# Fitting a nanobody to a cobalamin biosynthesis protein

A phenylalanine follows three leucines along one strand of the target, making a greasy stretch with helices nearby. The target is a cobalamin biosynthesis protein from Actinoplanes sp. TFC3, possibly a single domain of it, and the binder is a nanobody. Every structure and binding outcome here comes from computation, with nothing tested in the lab.

Target sequence: MSFYLGIGARSGVLITELEQAVAALELTEVAGVGTLDRRGFLMEAFAAGRGGPLLLFSQAELAQVRTPGVVLRTGAPSVAEASALLAAGPGARLVVPKRPFARVTVAVAERSL

Starting nanobody: QVQLQESGGGLVQAGGSLRLSCAASGNTGRIEKMGWYRQAPGKERELVASITSGGSTTYADSVKGRFTISRDNAKNTVYLQMNSLKPEDTAVYYCAALVRITDYGGYNGSPRIYYWGQGTQVTVSS

In silico complex, binder last:
């Protein structure tokens, strides 16, 4: 299992919006979920239902990630890609670039091993 | 990595009590918070109670005054004392631990990781 989900979300997001965005990716399974640490309670509930670890990154940790072609302008979309890549670990690559779904953005990275 | 072992679930009559336990093993020195979530059939999973390593507690409004979370730091174990149980408390209860990692893949930073237990069924009959 080598795919990691990264999630960014705006204030007021519902857990059903998270579920719909992830279902649209049609993944069979993921090894873990990454997100920004300020979204903890909602993401805790979401991740608990999925069984894999939830990795929480600070803004400063996400800022260390260099994603090809991604330029931070107003925030949110880079959280999904950066958290997917950090969750997957060194040498990871994006296999699904950021995809927006209303107030949710998702991305998928593959672990290098 | 941290493994969580839950115990104490079961069937109980309304008004009764149960005590859930969750023991953490593995690399437990950086656990920042442990707690309990529950999920009833057809409902979203919700936080029930949590306790930080410093002893600060958080409770869902629906359990305040009836449930008490406590922690034995020496054993890396948390307990949920559930009193005055109601049929609405029927759910699968999941233990969770939030762990800070100091060397994650060679990058600078200390991400936090949630680990989950397998869940234990609590059923409250009327």

Numbering runs sequentially along each chain, without an antibody scheme. At the start, the nanobody's third binding loop, CDR3, lies along the target's L54 to F57, while its framework meets the helix carrying the target's E44. Each step makes substitutions in the nanobody and is compared with the baseline, the best design so far.

## 1. What do Y104→S, G109→S, I113→V and Y114→F do together?

They are predicted to diminish binding, and the model cannot place the variant reliably. In CDR3, Y104 loses the ring that lies on the target's L55 and F57, I113 shortens beside L55, and Y114 loses a hydroxyl suited to the target's E44. Any of these could matter.

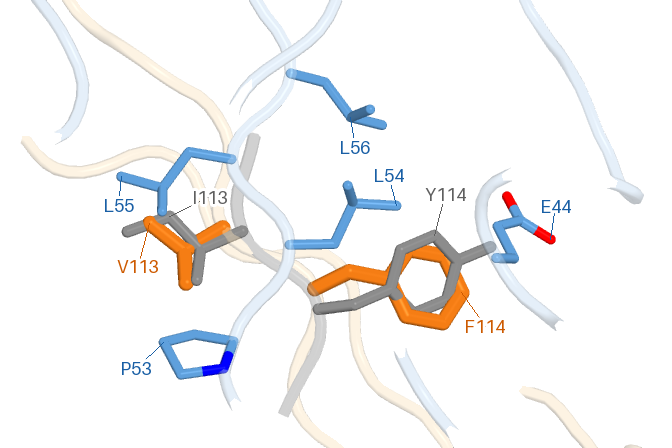
Y114→F and I113→V near the target's E44 and P53 to L56, with old side chains gray, new ones orange and target residues blue. Dashes in these pictures mark polar contacts in a single prediction; the discussion ignores those that don't recur across predictions.

## 2. How do T28→I, L98→P, R100→H and N108→T fare?

This variant scores below the baseline, with an uncertain pose. Of the four, only N108 has a firm contact, a backbone hydrogen bond to the target's Q64. Proline at 98 might distort the base of CDR3, but the contacts single out no cause.

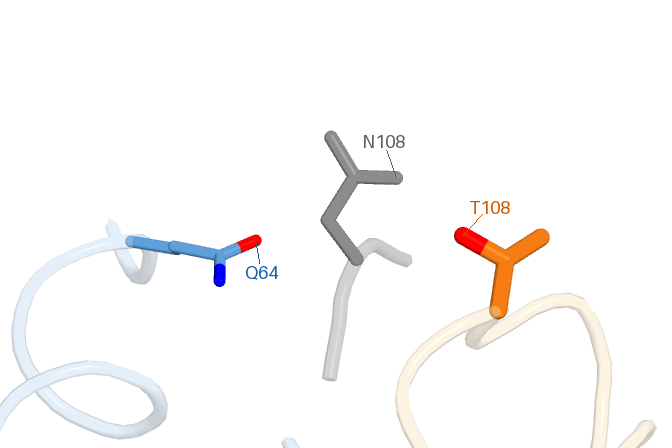
N108→T near the target's Q64, with the variant overlaid on the earlier pose.

## 3. What happens with Y114→M?

The nanobody is predicted to bind worse and finds no dependable position. Y114 rests on the target's E44, L54 and L56, hydrogen-bonds to E44, and pairs its backbone with L54. Methionine is greasy too, but offers neither a flat ring nor a hydroxyl.

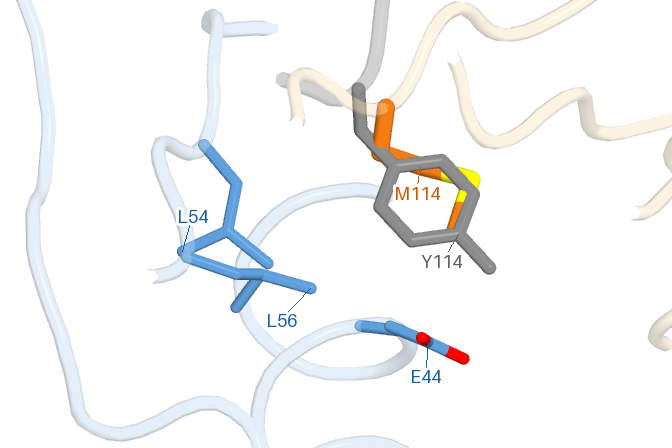
Y114→M beside the target's E44, L54 and L56.

## 4. What does P111→I change?

It is predicted to boost binding and becomes the baseline. Both residues touch the target's F57, though isoleucine may fit better or free the CDR3 backbone. Framework Y37 gains contact with the target's A45 and A48. Meanwhile, Y107 leaves F57, and N108 and S110 lose backbone hydrogen bonds to the target's Q64 and E61, which therefore look dispensable.

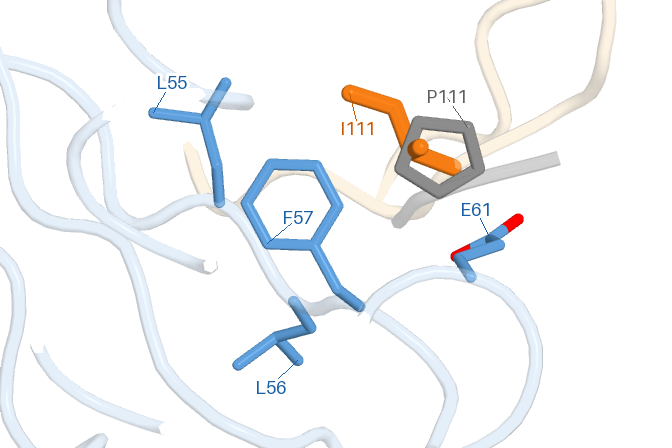
P111→I beside the target's L55, L56, F57 and E61.

## 5. Where does I111→A lead?

The design scores far below the baseline, without a trustworthy pose. Alanine's single methyl group probably covers too little of the target's F57, where both proline and isoleucine offer more hydrocarbon.

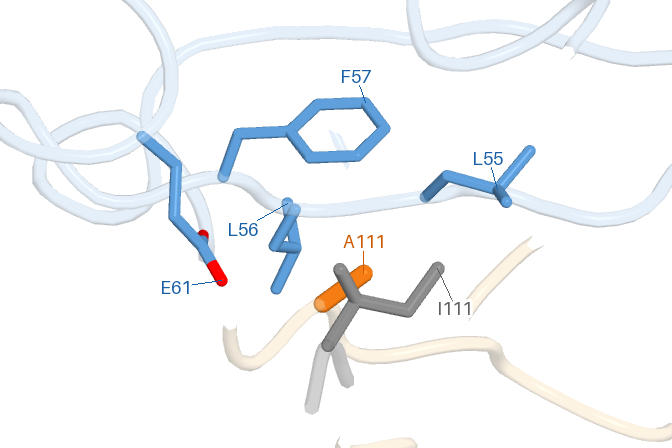
I111→A beside the target's L55, L56, F57 and E61.

## 6. What comes of Y104→W, G106→M, S110→H and R112→F?

Predicted binding falls sharply, and the placement is unreliable. Phenylalanine cannot reproduce the salt bridge from R112 to the target's D37. Tryptophan may also crowd the spot where Y104 meets the target's L55 and A87, and these effects cannot be separated.

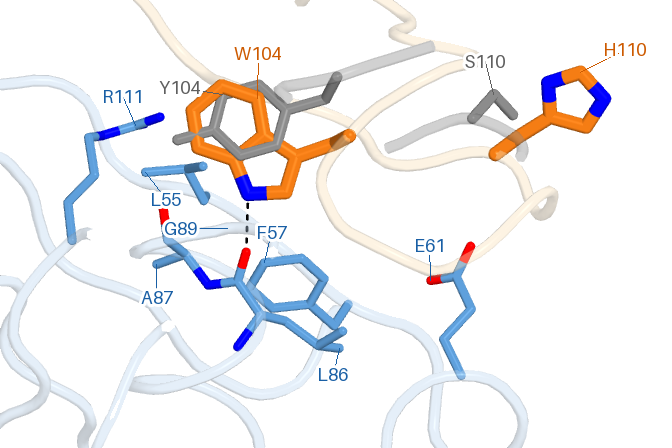
Y104→W and S110→H near the target's L55, E61 and A87.

## 7. What about T58→N, R100→V, T102→D and G105→F?

The variant scores about level with the baseline and is not kept. The first three positions make no lasting target contact. G105 only grazes the target's P90, whereas phenylalanine lies against its G89, P90 and R111, and Y107 loses a hydrogen bond to the target's E61. There seems to be room at 105, though this set gains nothing overall.

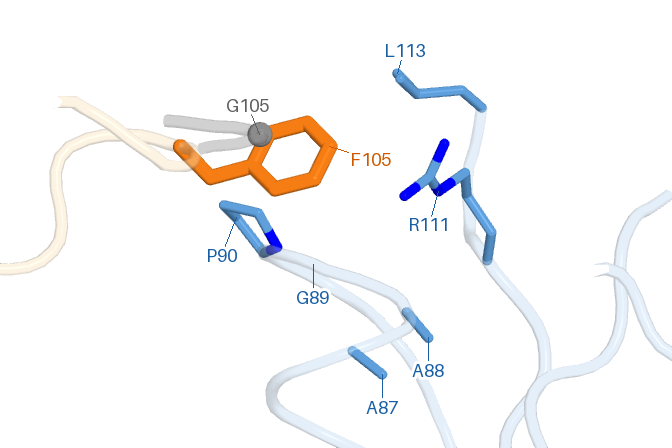
G105→F near the target's G89, P90 and R111.

## 8. How does the loop take Y104→V, G105→L, I111→V and R112→K?

It is predicted to bind much worse, and its position is unresolved. The valines remove bulk beside the target's L55 and F57. Lysine keeps the charge facing the target's D37 but lacks arginine's broad hydrogen-bonding tip. Such mild-looking changes may add up.

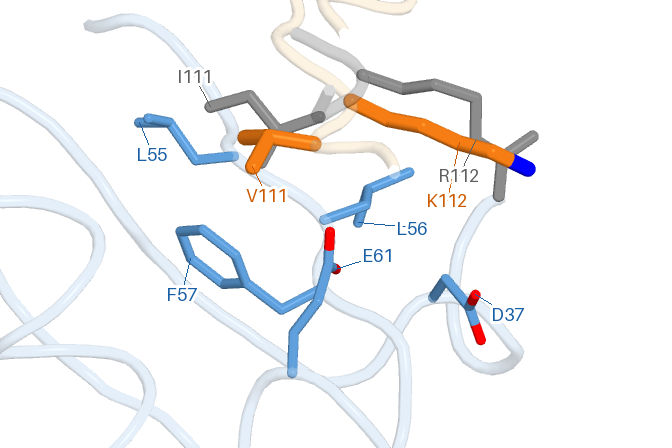
R112→K and I111→V near the target's D37 and F57.

## 9. What follows from Y107→R, I111→L, R112→W and Y115→A?

This set scores well below the baseline and yields no convincing complex. It alters four CDR3 contacts at once: those with the target's E61, F57, D37 and P53, respectively. Losing the D37 salt bridge is one plausible cost among several.

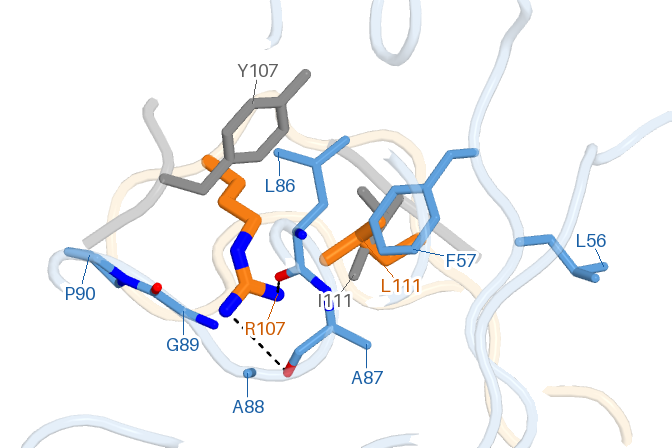
Y107→R and I111→L near the target's F57, L86 and P90.

## 10. What is the effect of Y115→N?

It is predicted to diminish binding greatly, leaving the pose in doubt. Y115 lies against the target's P53. Aromatic rings stack well on proline, and a small polar amide probably cannot supply that surface.

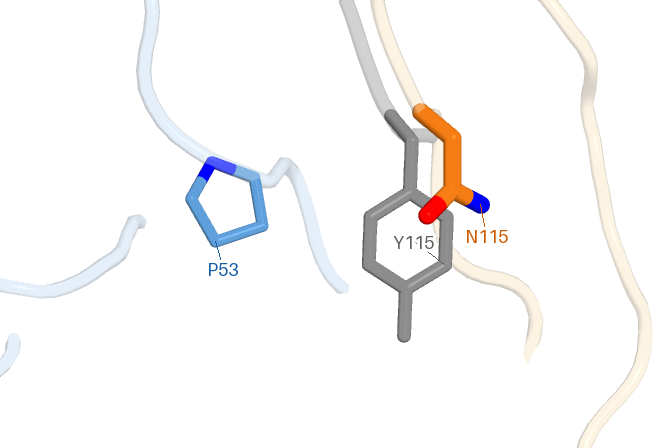
Y115→N beside the target's P53.

## 11. What do T58→N and G105→R bring?

The pair scores above the baseline and replaces it. Position 58, in CDR2, still makes no lasting contact. R105 hydrogen-bonds to the target's Y4 and A87 backbone and lies along its G89 and R111, despite the latter's like charge. The nanobody's Y107 moves from the target's E61 to G89 and P90. The new hydrogen bonds make R105 the likelier contributor, although it is not tested alone.

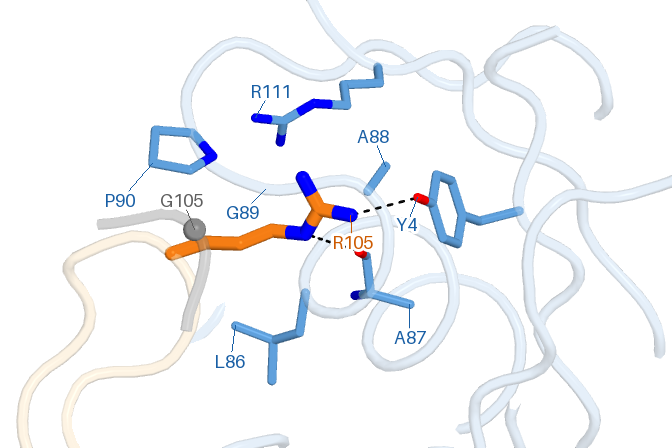
G105→R among the target's Y4, A87, G89 and R111.

## 12. How does Y107→R fare by itself?

The variant is predicted to bind far worse, with no settled pose. Y107 now covers the target's L86, G89 and P90. A flexible, charged side chain may replace that ring poorly, at least within this version of CDR3.

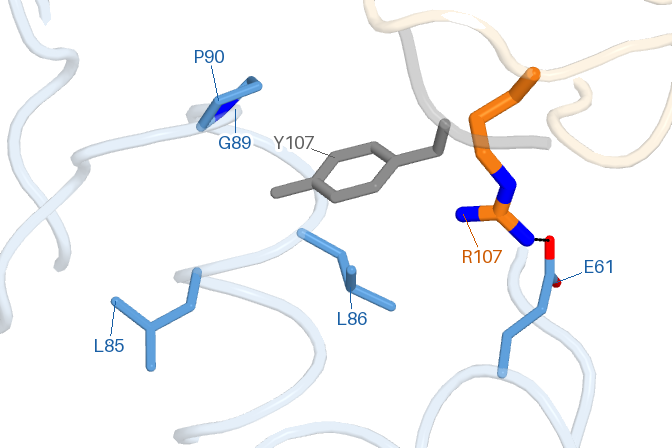
Y107→R near the target's L86, G89 and P90.

## 13. And Y107→R together with N108→S?

The design scores far below the baseline, and its placement is again uncertain. N108 has no persistent target contact by now, and serine there does not offset the replacement of the ring on the target's L86, G89 and P90.

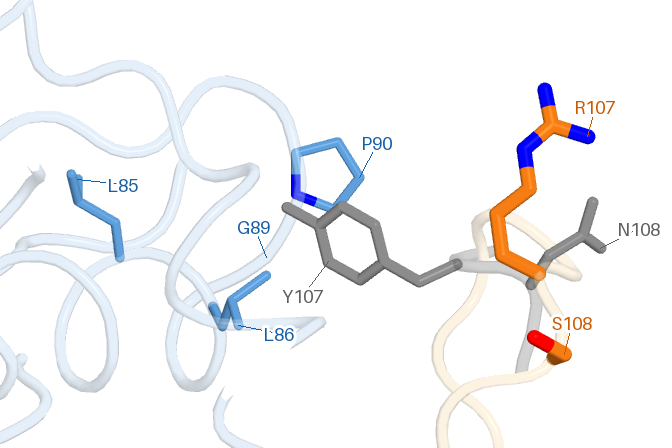
Y107→R and N108→S near the target's L86 and P90, with the variant overlaid on the earlier pose.

## 14. What does Y115→S do?

Predicted binding drops steeply, and no reliable pose emerges. Serine retains a hydroxyl but has no ring to lay on the target's P53. Together with the asparagine result, this suggests that the ring is what counts.

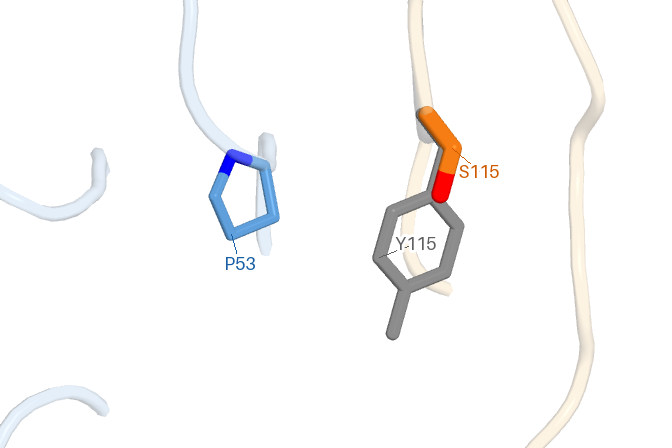
Y115→S beside the target's P53.

## 15. What happens with Y114→F alone?

It scores far below the baseline and cannot be placed with confidence. Phenylalanine keeps the ring that suits the target's L54 and L56, but cannot hydrogen-bond to its E44. Methionine lacks the hydroxyl too, so that group appears to matter.

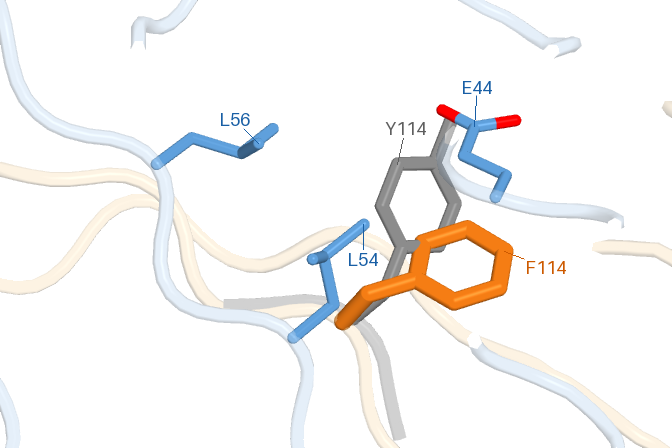
Y114→F beside the target's E44, L54 and L56.

## 16. How does the interface respond to Y104→K?

The nanobody is predicted to bind much worse. Y104 lies on the target's L55 and A87 and hydrogen-bonds to the A87 backbone, whereas lysine merely brushes P90. Neighboring R105 also loses its hold on the target's Y4 and R111, so the tyrosine probably steadies this part of the loop.

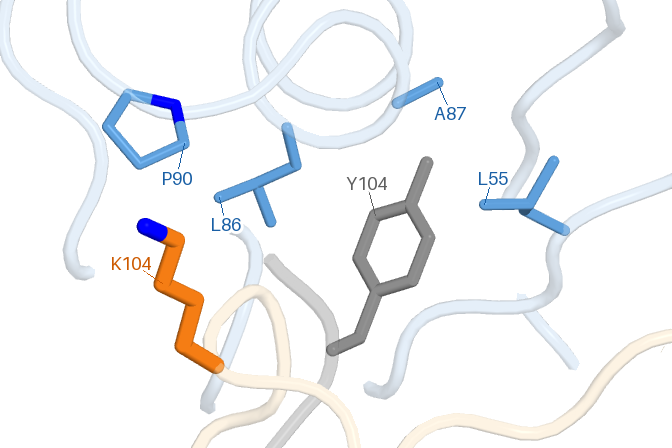
Y104→K near the target's L55, A87 and P90.

## 17. What comes of I101→V, D103→G, Y107→R and N108→S?

Together they are predicted to boost binding, and all four enter the baseline. R107 keeps contact with the target's L86 but not G89 or P90, and framework R45 now rests against the target's R50. Positions 101, 103 and 108 make no lasting contact before or after.

The difference from step 13 is I101→V and D103→G, so one or both change the outcome. Glycine may let the loop bend differently, but the contacts do not explain the gain.

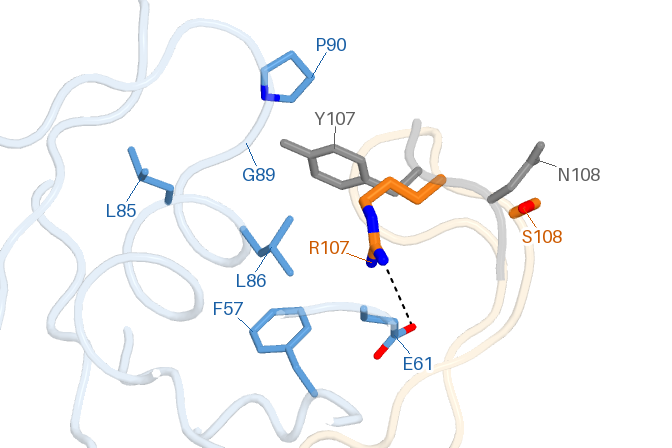
Y107→R and N108→S near the target's L86, G89 and P90.

## 18. Where do K33→I, Y104→L, R105→H and R112→F lead?

The variant scores far below the baseline, with a doubtful pose. K33, in CDR1, no longer has a steady contact. The other substitutions remove the groups that bond Y104 to the target's A87, R105 to its Y4 and A87, and R112 to its D37. The cost may well be shared.

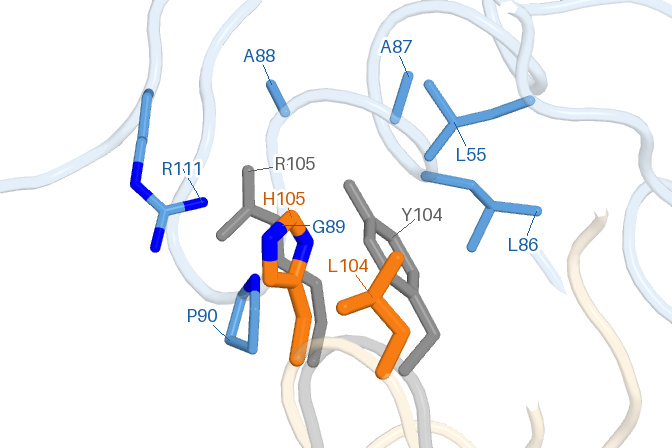
R105→H and Y104→L near the target's L55, A87 and R111.

## 19. What do R105→Y, S110→Y, I111→M and I113→L do?

They are predicted to diminish binding severely, and the model settles on no placement. Arginine's hydrogen-bonding tip disappears at 105, and a large ring arrives at 110. The two isoleucines, which between them cover the target's P53, L55 and F57, give way to different shapes. No one substitution can be blamed.

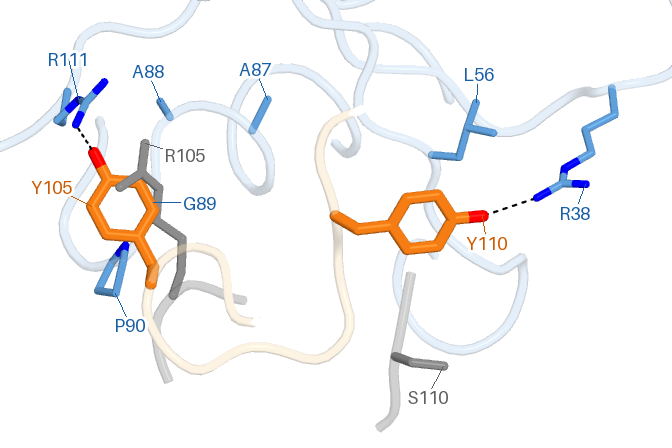
R105→Y and S110→Y near the target's L56, A87 and R111.

## What this target wants from a binder

The best design comes from step 17 and carries T58→N, I101→V, D103→G, G105→R, Y107→R, N108→S and P111→I. It scores far above the starting nanobody, and its interface is predicted with confidence.

Final nanobody: QVQLQESGGGLVQAGGSLRLSCAASGNTGRIEKMGWYRQAPGKERELVASITSGGSTNYADSVKGRFTISRDNAKNTVYLQMNSLKPEDTAVYYCAALVRVTGYRGRSGSIRIYYWGQGTQVTVSS

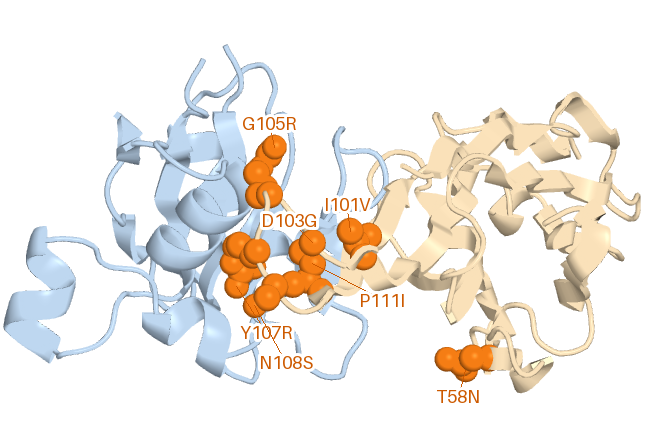
The final complex, with the target pale blue, the binder pale orange and side chains that differ from the start as orange spheres.

The predictions favor a CDR3 that pairs its backbone with the target's L54 and L56, with isoleucines at 111 and 113 covering L55 and F57. They favor tyrosine at 104 against the target's L55 and A87, and at 115 against P53. Tyrosine is also preferred at 114, although its hydrogen bond to the target's E44 is not seen in the final model.

Arginine appears to suit 105, reaching the target's Y4 and A87, and 112, pairing with D37, though neither is tested alone. Framework Y37, R45 and W116 cover the target's helix from E44 to A48, and R45 forms a salt bridge with its E19.

The predictions argue against shrinking 111 to alanine, putting lysine at 104, removing the hydroxyl at 114 or placing small polar residues at 115. Arginine at 107 is favored only alongside the changes at 101, 103 and 108, so judge each side chain together with the loop that carries it.